Supplementary Note: Sequential single-residue edits of a nanobody against a SpoIIAA-like protein from Mariprofundus

The target is a SpoIIAA-like protein from the bacterial genus Mariprofundus, and the sequence modelled here may be one domain of a longer chain. Every structure described below, and every statement about how well a design binds, comes from computation; nothing here is measured.

Target sequence: MSIELEFKSNGVIIWHSGVVTGEDLILANKDVYSYKYDEGLLFQLADLSDVEDFDVSSNDMATLAAMDKQFIKGIKQFGCTVAPTDVLFGASRQWSAQAQKDGFDSHVVRSMDEAIAWFKSKGITVTLENKLDE

The binder is a nanobody, a single antibody domain that meets its target mainly through three loops, CDR1 to CDR3. Both chains are numbered sequentially from their first residue, so binder numbers do not follow an antibody numbering scheme.

Starting binder sequence: QVQLVESGGGSVQPGGSLRLSCVVSGYTPSIDGMGWFRQVPGKGLEWVSGIDTGDGTAYYADSVKGRFTISQDNAKNTVYLQMNSLKPEDTAMYYCAAAFFLVILQLFIFYWGKGTQVTVSS

Folding the sequences together gives this model.
């Protein structure tokens, strides 16, 4: 399993690990879109700490882009990515800057604790089920 | 499948310049950015520079800021990395990458070229 979803009433935490495939991403996107958020989908928090590589075809990428376009129009939400490695962090800075041009409030940090603090500064509470003392 | 071919590598003395090119071909329905990474033998990949292919905004790693310039020519589907004031520590295999960004999962995906060698000998 390369993707685990931790659903909340107001958002989702996305745990990526190992080799992340296009099929896994498509299935995860479907689950994110189909989940019933009691407070609405206000945040997405992706943790890339355990990612080793990506194996995503151009066809899978086109499918994912179409899903994002269908879902994200007219949605206000906050996004954060945990990218502890220099490669992921550098690329994530470019990603965050480009997302902000599209009107999404997005941020990149090196640790989960930093992500939770950033969301709190935006008025969004994010709680980890098994990591409350971290 | 997206295909990327780098060229323009070579050997130069410290203080010299090189211009790398990356030609993009194949299926490219929504490339969000292009970038350059480098790898010194026995070390991990290092992100060097990126460009927003939509509006041309450039991004740089601190280690190359002020010395390297990324640019694009959309008519030729080509991205360039102008590398000035080269240092021995810039010696690496340089890889071009195409970036696709996903908002809903807060994720980005890279497709990679085969690389072009840059050697700065002192």
């Amino acid at each position: 399993m390369s993707i685990e979803l931790e659903f909340k009433s107001n958002g989702v935490i996305i745990w990526h690990s190992g080799v992340v495939t296009g099929e896994d991403l498509i299935l995860a996107n479907k689950d994110v879109y189909s989940y019933k958020y009691d407070e609405g989908l206000l945040f997405q928090l992706a943790d890339l700490s355990d990612v080793e590589d990506f194996d995503v075809s151009s066809n899978d990428m086109a499918t994912l882009a179409a899903m994002d376009k269908q879902f994200i129009k007219g949605i206000k939400q906050f996004g954060c990515t945990v990218a502890p490695t220099d490669v992921l962090f550098g690329a994530s800075r470019q990603w965050s800057a480009q997302a902000q041009k599209d009107g999404f409030d997005s941020h990149v940090v090196r640790s989960m604790d930093e992500a939770i603090a950033w969301f709190k500064s935006k008025g969004i509470t994010v709680t980890l089920e098994n990591k409350l003392d971290e | 499948q997206v295909q990327l071919v780098e060229s323009g590598g070579g050997s130069v003395q410290p203080g010299g310049s090189l211009r790398l090119s990356c030609v993009v071909s194949g299926y490219t329905p929504s490339i969000d950015g292009m970038g350059w990474f480098r790898q010194v033998p026995g070390k991990g990949l290092e992100w060097v520079s990126g460009i927003d292919t939509g509006d041309g905004t450039a991004y740089y790693a601190d280690s190359v800021k002020g010395r390297f310039t990324i640019s694009q020519d959309n008519a030729k589907n080509t991205v360039y990395l102008q590398m000035n004031s080269l240092k021995p520590e810039d010696t690496a295999m340089y890889y071009c990458a195409a970036a696709f960004f996903l908002v809903i999962l807060q994720l980005f995906i890279f497709y990679w070229g085969k690389g072009t060698q840059v050697t700065v000998s002192s």

In the modelled starting complex, the site on the target is largely greasy, with a charged edge. Its hydrophobic part draws on strand residues I14, H16 and F54, on helix residues L25, V32, M61, L64 and F71, and on a further helix that carries V87, A91 and W95. That last helix continues to Q98 and K101, where the surface becomes polar and positively charged. The binder's long CDR3, rich in leucine, isoleucine, valine and phenylalanine, covers the hydrophobic part. CDR2 lies over the polar end, where D52 and D55 both form salt bridges with target K101. Framework residues F37, L45 and W47 rest against target V87 and G90.

Each design below carries one edit and is compared with the template, meaning the best design so far. The template changes only where the text says so.

1. L105→Q, in the middle of CDR3, when placed in the template, is predicted to leave binding to the target about where it was. In the template, L105 sits against target I14, L25 and N29. The glutamine keeps only the N29 contact and adds a side-chain hydrogen bond to that same residue. A plausible reading is that the new polar contact roughly makes up for the hydrophobic contact lost at I14 and L25. The template keeps L105.

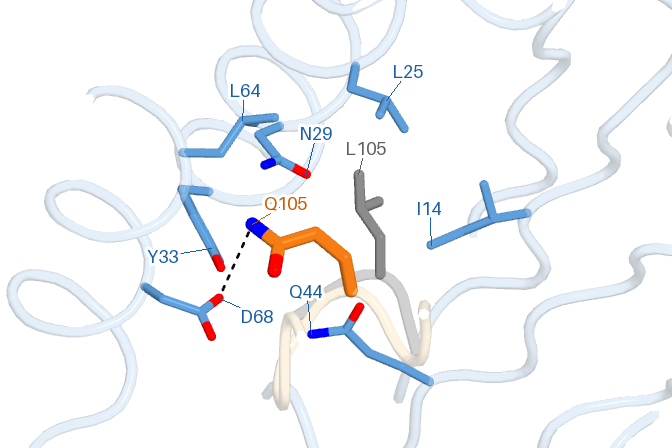
Close-up of L105→Q, with the old side chain in gray, the new one in orange and target residues, including I14, L25 and N29, in blue. Dashes in these pictures mark polar contacts in a single prediction; the text follows the consensus of the predictions, so the two can differ.

2. After F100→Y, near the start of CDR3, the binder is predicted to bind about as before. F100 rests on target M61, and the tyrosine does the same while also reaching A62. Elsewhere, the I104 backbone gains a hydrogen bond to target H16, whereas the Y111 side chain gives up its hydrogen bonds to the backbone of V56 and S57 and leans on S58 instead. Tyrosine retains the aromatic ring, which probably explains why the M61 contact survives; the remaining gains and losses show no clear balance either way. The template keeps F100.

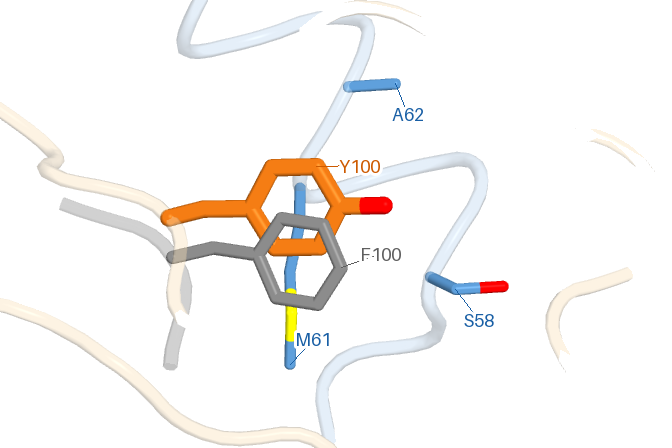
Close-up of F100→Y, with target residues S58, M61 and A62.

3. Following A99→L, at the CDR3 position just before F100, the modelled binder–target complex shows improved binding. A99 has no lasting contact with the target, and the leucine makes only a glancing one, with Q94. The clearer changes lie elsewhere. The backbones of Y27 and I104 gain hydrogen bonds to target S58 and D68, and the Q106 side chain gains one to the backbone of C80. Against that, L102 loses M61 and Y111 loses its bond to the backbone of S57. The local contact is too small to explain the gain, though the added hydrogen bonds may contribute. L99 is carried forward into the template.

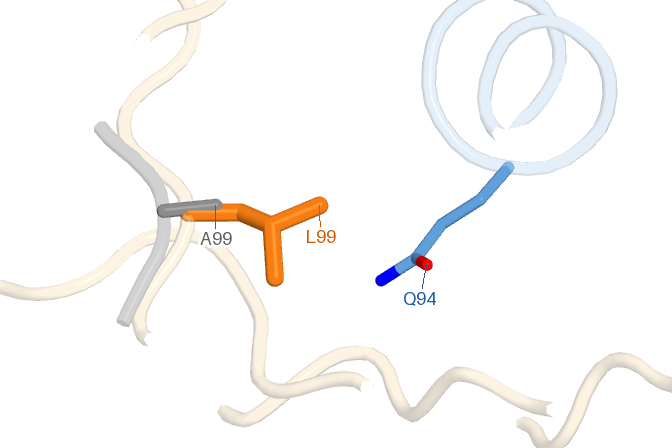
Close-up of A99→L, with target residue Q94.

4. Y59→L, in CDR2, when placed in the template, favorably shifts predicted binding to the target. Y59 lies across target Q94 and A97; the leucine gives up A97, keeps Q94 and picks up R93. The M34 backbone gains a hydrogen bond to Q94. Binder E46 comes up against target D86, a contact that also brings two negative charges close together. The backbone hydrogen bonds from V2 and Y27 to S58 disappear, as does the contact between P29 and A62. With gains and losses this mixed, the contacts do not account for the improvement. L59 is carried forward, so the template now holds L99 and L59.

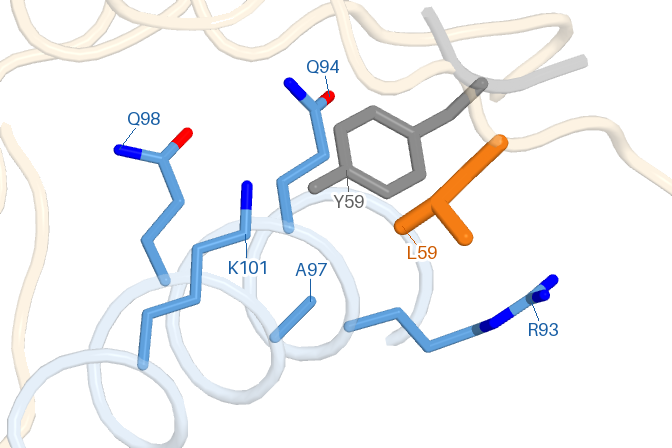
Close-up of Y59→L, with target residues R93, Q94, A97, Q98 and K101.

5. After F101→L, in the early part of CDR3, the binder is predicted to bind much more loosely. F101 spreads over target Q94, W95 and Q98, and the leucine still reaches W95 and Q98 but not Q94. Further away, W47 loses its backbone hydrogen bond to D86 and E46 moves off D86, which also removes the like-charge approach, while P29 regains A62. Leucine is smaller than phenylalanine and has no aromatic ring, so weaker coverage of this helix is a reasonable inference, although the size of the drop exceeds what the contacts show. The template keeps F101.

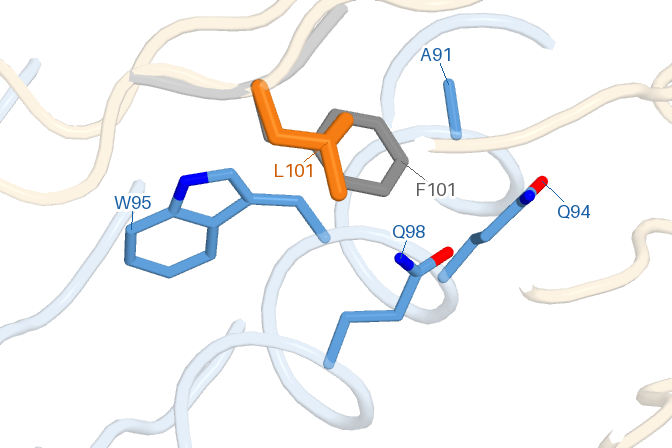
Close-up of F101→L, with target residues A91, Q94, W95 and Q98.

6. Following F101→H, at the same CDR3 position, the modelled binder–target complex shows severely impaired binding. The template residue is again F101, in contact with target Q94, W95 and Q98. With histidine, the prediction no longer places the binder reliably on the target, so there are no new contacts to interpret. Histidine is aromatic but smaller and more polar than phenylalanine, which may suit this largely hydrophobic contact poorly. The template keeps F101.

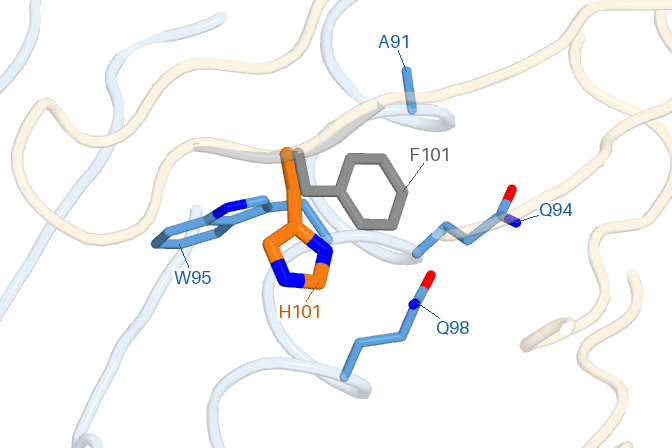
Close-up of F101→H, with target residues A91, Q94, W95 and Q98.

7. F108→V, in the later part of CDR3, when placed in the template, strongly and favorably shifts predicted binding to the target. F108 touches target L48, L88, A91 and S92, while the shorter valine touches only A91 and W95. Its neighbors gain: F110 now reaches L88, W112 reaches V87, and the Q106 side chain forms a hydrogen bond to Q44. In exchange, L99 loses A91 and Q106 loses G79. A likely explanation is that the smaller side chain leaves room for the residues around it to settle against the target. V108 is carried forward, and the template now holds L99, L59 and V108.

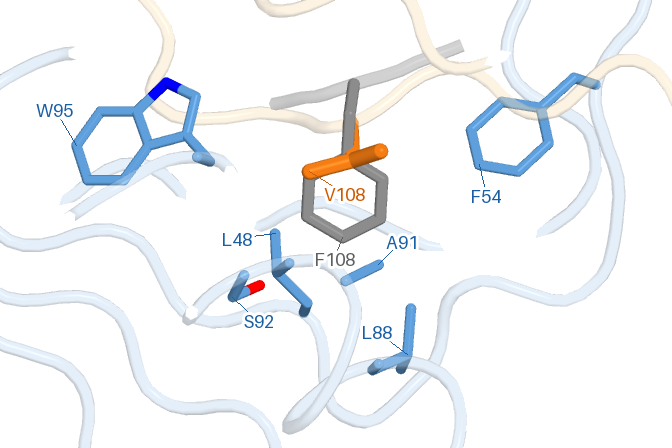
Close-up of F108→V, with target residues L48, F54, L88, A91, S92 and W95.

8. After V108→W, at this same CDR3 position, the binder is expected to bind far more loosely. V108 sits against target A91 and W95, but the tryptophan only grazes W95, and the whole binder shifts on the target. In the shifted arrangement, S30 gains contacts with A62 and A65, including a side-chain hydrogen bond to the backbone of A62. The backbone hydrogen bonds from D32 to Q98 and from M34 to Q94 are lost, along with the F37 contact to V87. Tryptophan is much larger than valine, and its bulk probably does not fit here. The template keeps V108.

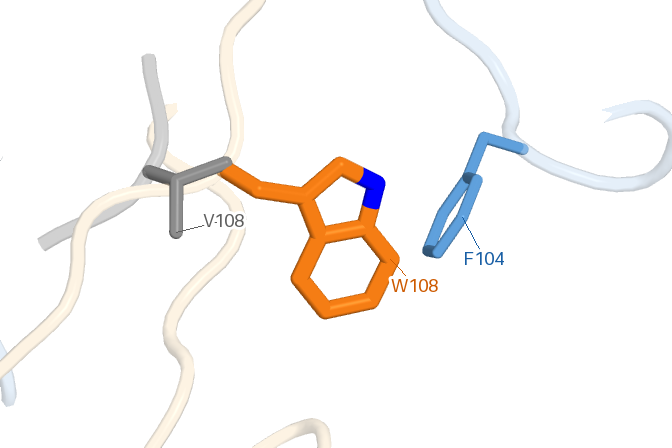
Close-up of V108→W, with the old binder laid onto the new pose and target residue F104 drawn.

9. Following Y111→F, near the end of CDR3, the modelled binder–target complex shows impaired binding. The Y111 side chain makes a hydrogen bond to the backbone of target V56. Phenylalanine lacks the hydroxyl group and cannot make that bond; it rests on M61 instead, and Q106 gains a contact with G79. The lost hydrogen bond is the simplest explanation for the decline. The template keeps Y111.

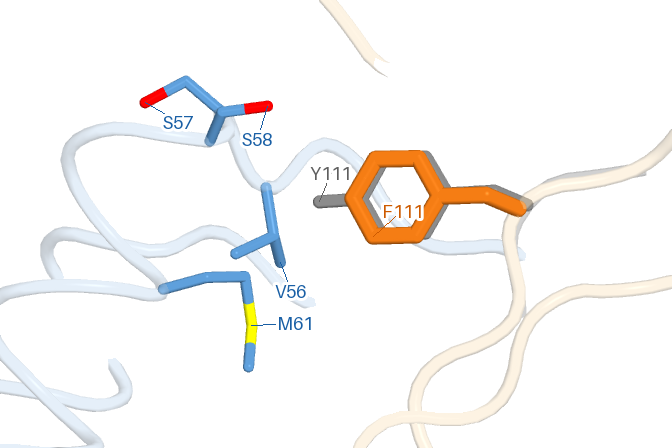
Close-up of Y111→F, with target residues V56, S57, S58 and M61.

10. D52→H, in CDR2, when placed in the template, unfavorably shifts predicted binding to the target. D52 touches target Q98 and forms a salt bridge with K101. The histidine is not short of contacts: its side chain hydrogen-bonds to Q98, K101 and the backbone of Q94, and it lies against A97 and Q98. Nearby, however, D32 loses its backbone hydrogen bond to Q98, W47 loses R93 and L59 loses Q94. Giving up a negative charge beside a lysine probably costs more than the new hydrogen bonds return. The template keeps D52.

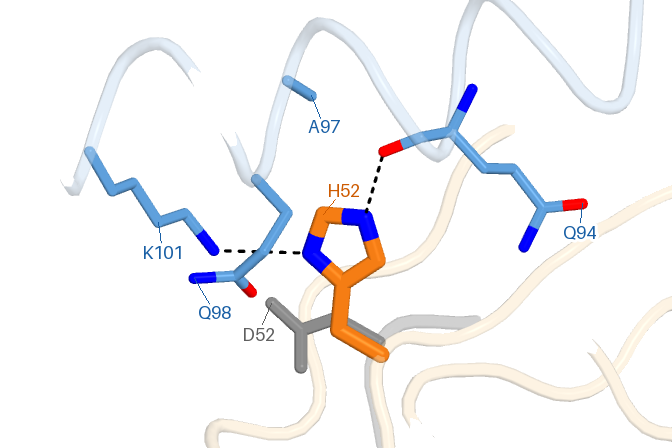
Close-up of D52→H, with target residues Q94, A97, Q98 and K101.

11. After D52→G, at the same CDR2 position, the binder is predicted to bind more loosely. Here the contact with Q98 and the salt bridge to K101 vanish with nothing in their place, since glycine has no side chain to offer. The I104 backbone also loses its hydrogen bond to target D68. Loss of the charged partner for K101 is the likely reason. The template keeps D52.

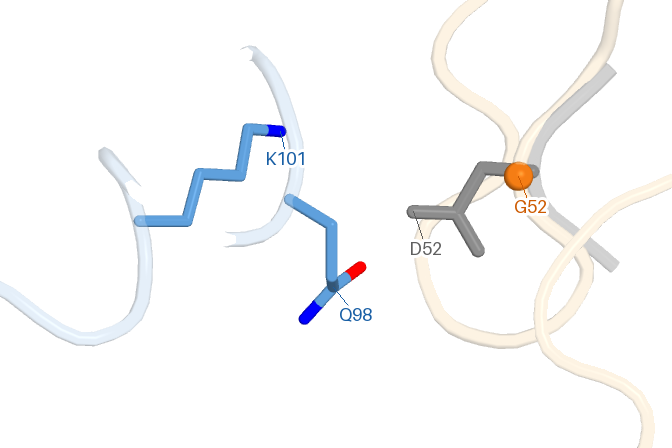
Close-up of D52→G, with target residues Q98 and K101.

12. Following D55→W, also in CDR2, the modelled binder–target complex shows impaired binding. D55 forms a salt bridge with target K101, and the tryptophan merely rests against that lysine. The effect spreads to D52, which loses both its own salt bridge to K101 and its contact with Q98, and to D32, whose backbone hydrogen bond to Q98 is gone. Q106 gains G79. An uncharged side chain cannot pair with the lysine's charge, which probably accounts for much of the loss. The template keeps D55.

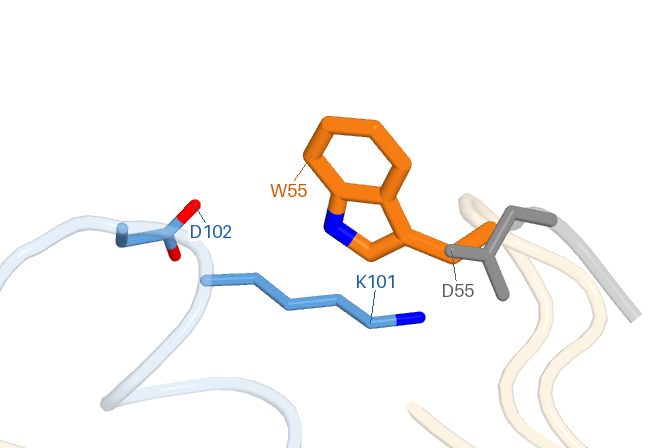
Close-up of D55→W, with target residues K101 and D102.

13. G33→P, in CDR1, when placed in the template, strongly and unfavorably shifts predicted binding to the target. G33 has only a light contact with target Q98. With proline, the model gives no dependable placement of the binder, so no new contacts can be compared. Glycine is the most flexible residue and proline the most rigid, so a disturbed loop shape is a reasonable suspicion. The template keeps G33.

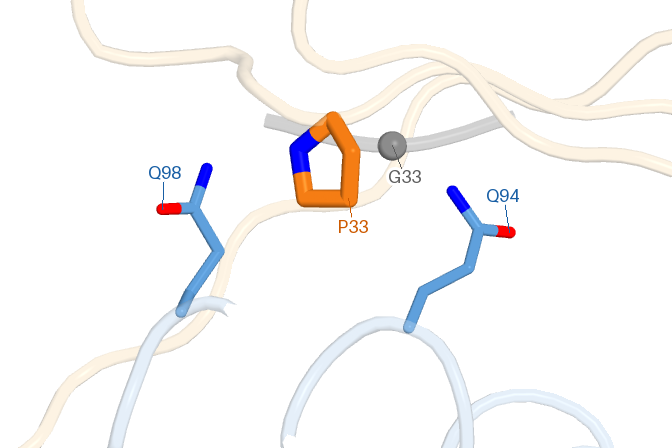
Close-up of G33→P, with target residues Q94 and Q98.

14. After D52→R, again in CDR2, the binder is expected to bind much more loosely. The salt bridge between D52 and target K101 gives way to two positive charges held close together, even though the arginine lies along K101 and hydrogen-bonds to the backbone of A97. Other contacts move in both directions: L99 gains A91, and Q106 gains G79 and a backbone hydrogen bond to T81, while D32 loses its backbone bond to Q98, L102 loses L25 and the Q106 side chain loses Q44. Repulsion between like charges is the likely main cause. The template keeps D52.

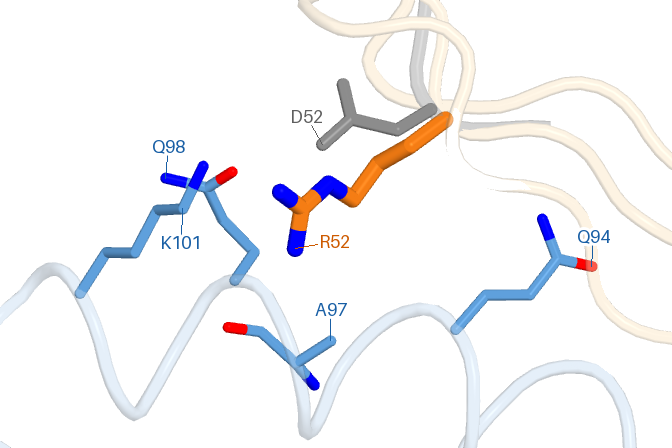
Close-up of D52→R, with target residues Q94, A97, Q98 and K101.

15. Following L99→P, at the start of CDR3, the modelled binder–target complex shows severely impaired binding. L99 only brushes target A91 and Q94, so little direct contact is at stake. With proline, the binder again has no trustworthy position on the target. Proline restricts the backbone, which may upset the path of CDR3. The template keeps L99.

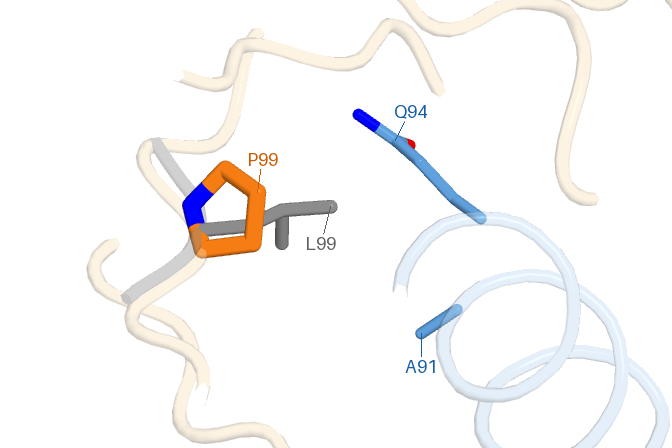
Close-up of L99→P, with target residues A91 and Q94.

The best design overall is therefore the one reached with F108→V, which combines A99→L, Y59→L and F108→V. Its binding is predicted to be far better than that of the starting binder.

Final binder sequence: QVQLVESGGGSVQPGGSLRLSCVVSGYTPSIDGMGWFRQVPGKGLEWVSGIDTGDGTALYADSVKGRFTISQDNAKNTVYLQMNSLKPEDTAMYYCAALFFLVILQLVIFYWGKGTQVTVSS

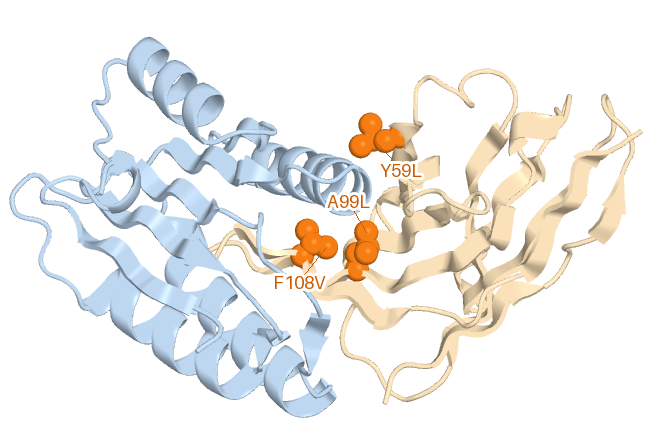
The whole final complex, with the target in pale blue, the binder in pale orange and the side chains that differ from the start shown as orange spheres.

Taken together, the predictions favor a binder that pairs a hydrophobic CDR3 with a negatively charged CDR2. Target K101 calls for acidic partners: D52 and D55 both form salt bridges with it, and every replacement tried at either position is predicted to weaken binding, most severely the positively charged arginine. Against Q94, W95 and Q98, position 101 favors phenylalanine over both leucine and histidine. Position 108, beside A91 and W95, favors a small hydrophobic side chain: valine is predicted to do better than phenylalanine, and tryptophan far worse than valine. Position 111 favors tyrosine, whose hydroxyl group can hydrogen-bond to the backbone of V56.

Leucine is preferred at positions 59 and 99, but the contacts do not make clear why. Positions 100 and 105 look more tolerant, since tyrosine and glutamine there are predicted to change little. I104, L107 and I109 fill much of the hydrophobic site in the final model, touching residues such as V32, F71, L25, F54 and M61; they are never varied here, so their importance is inferred from contacts alone. The things to avoid are positive charge near K101, bulk at position 108, and proline at positions 33 and 99, where even light contact with the target does not mean the position is free to change.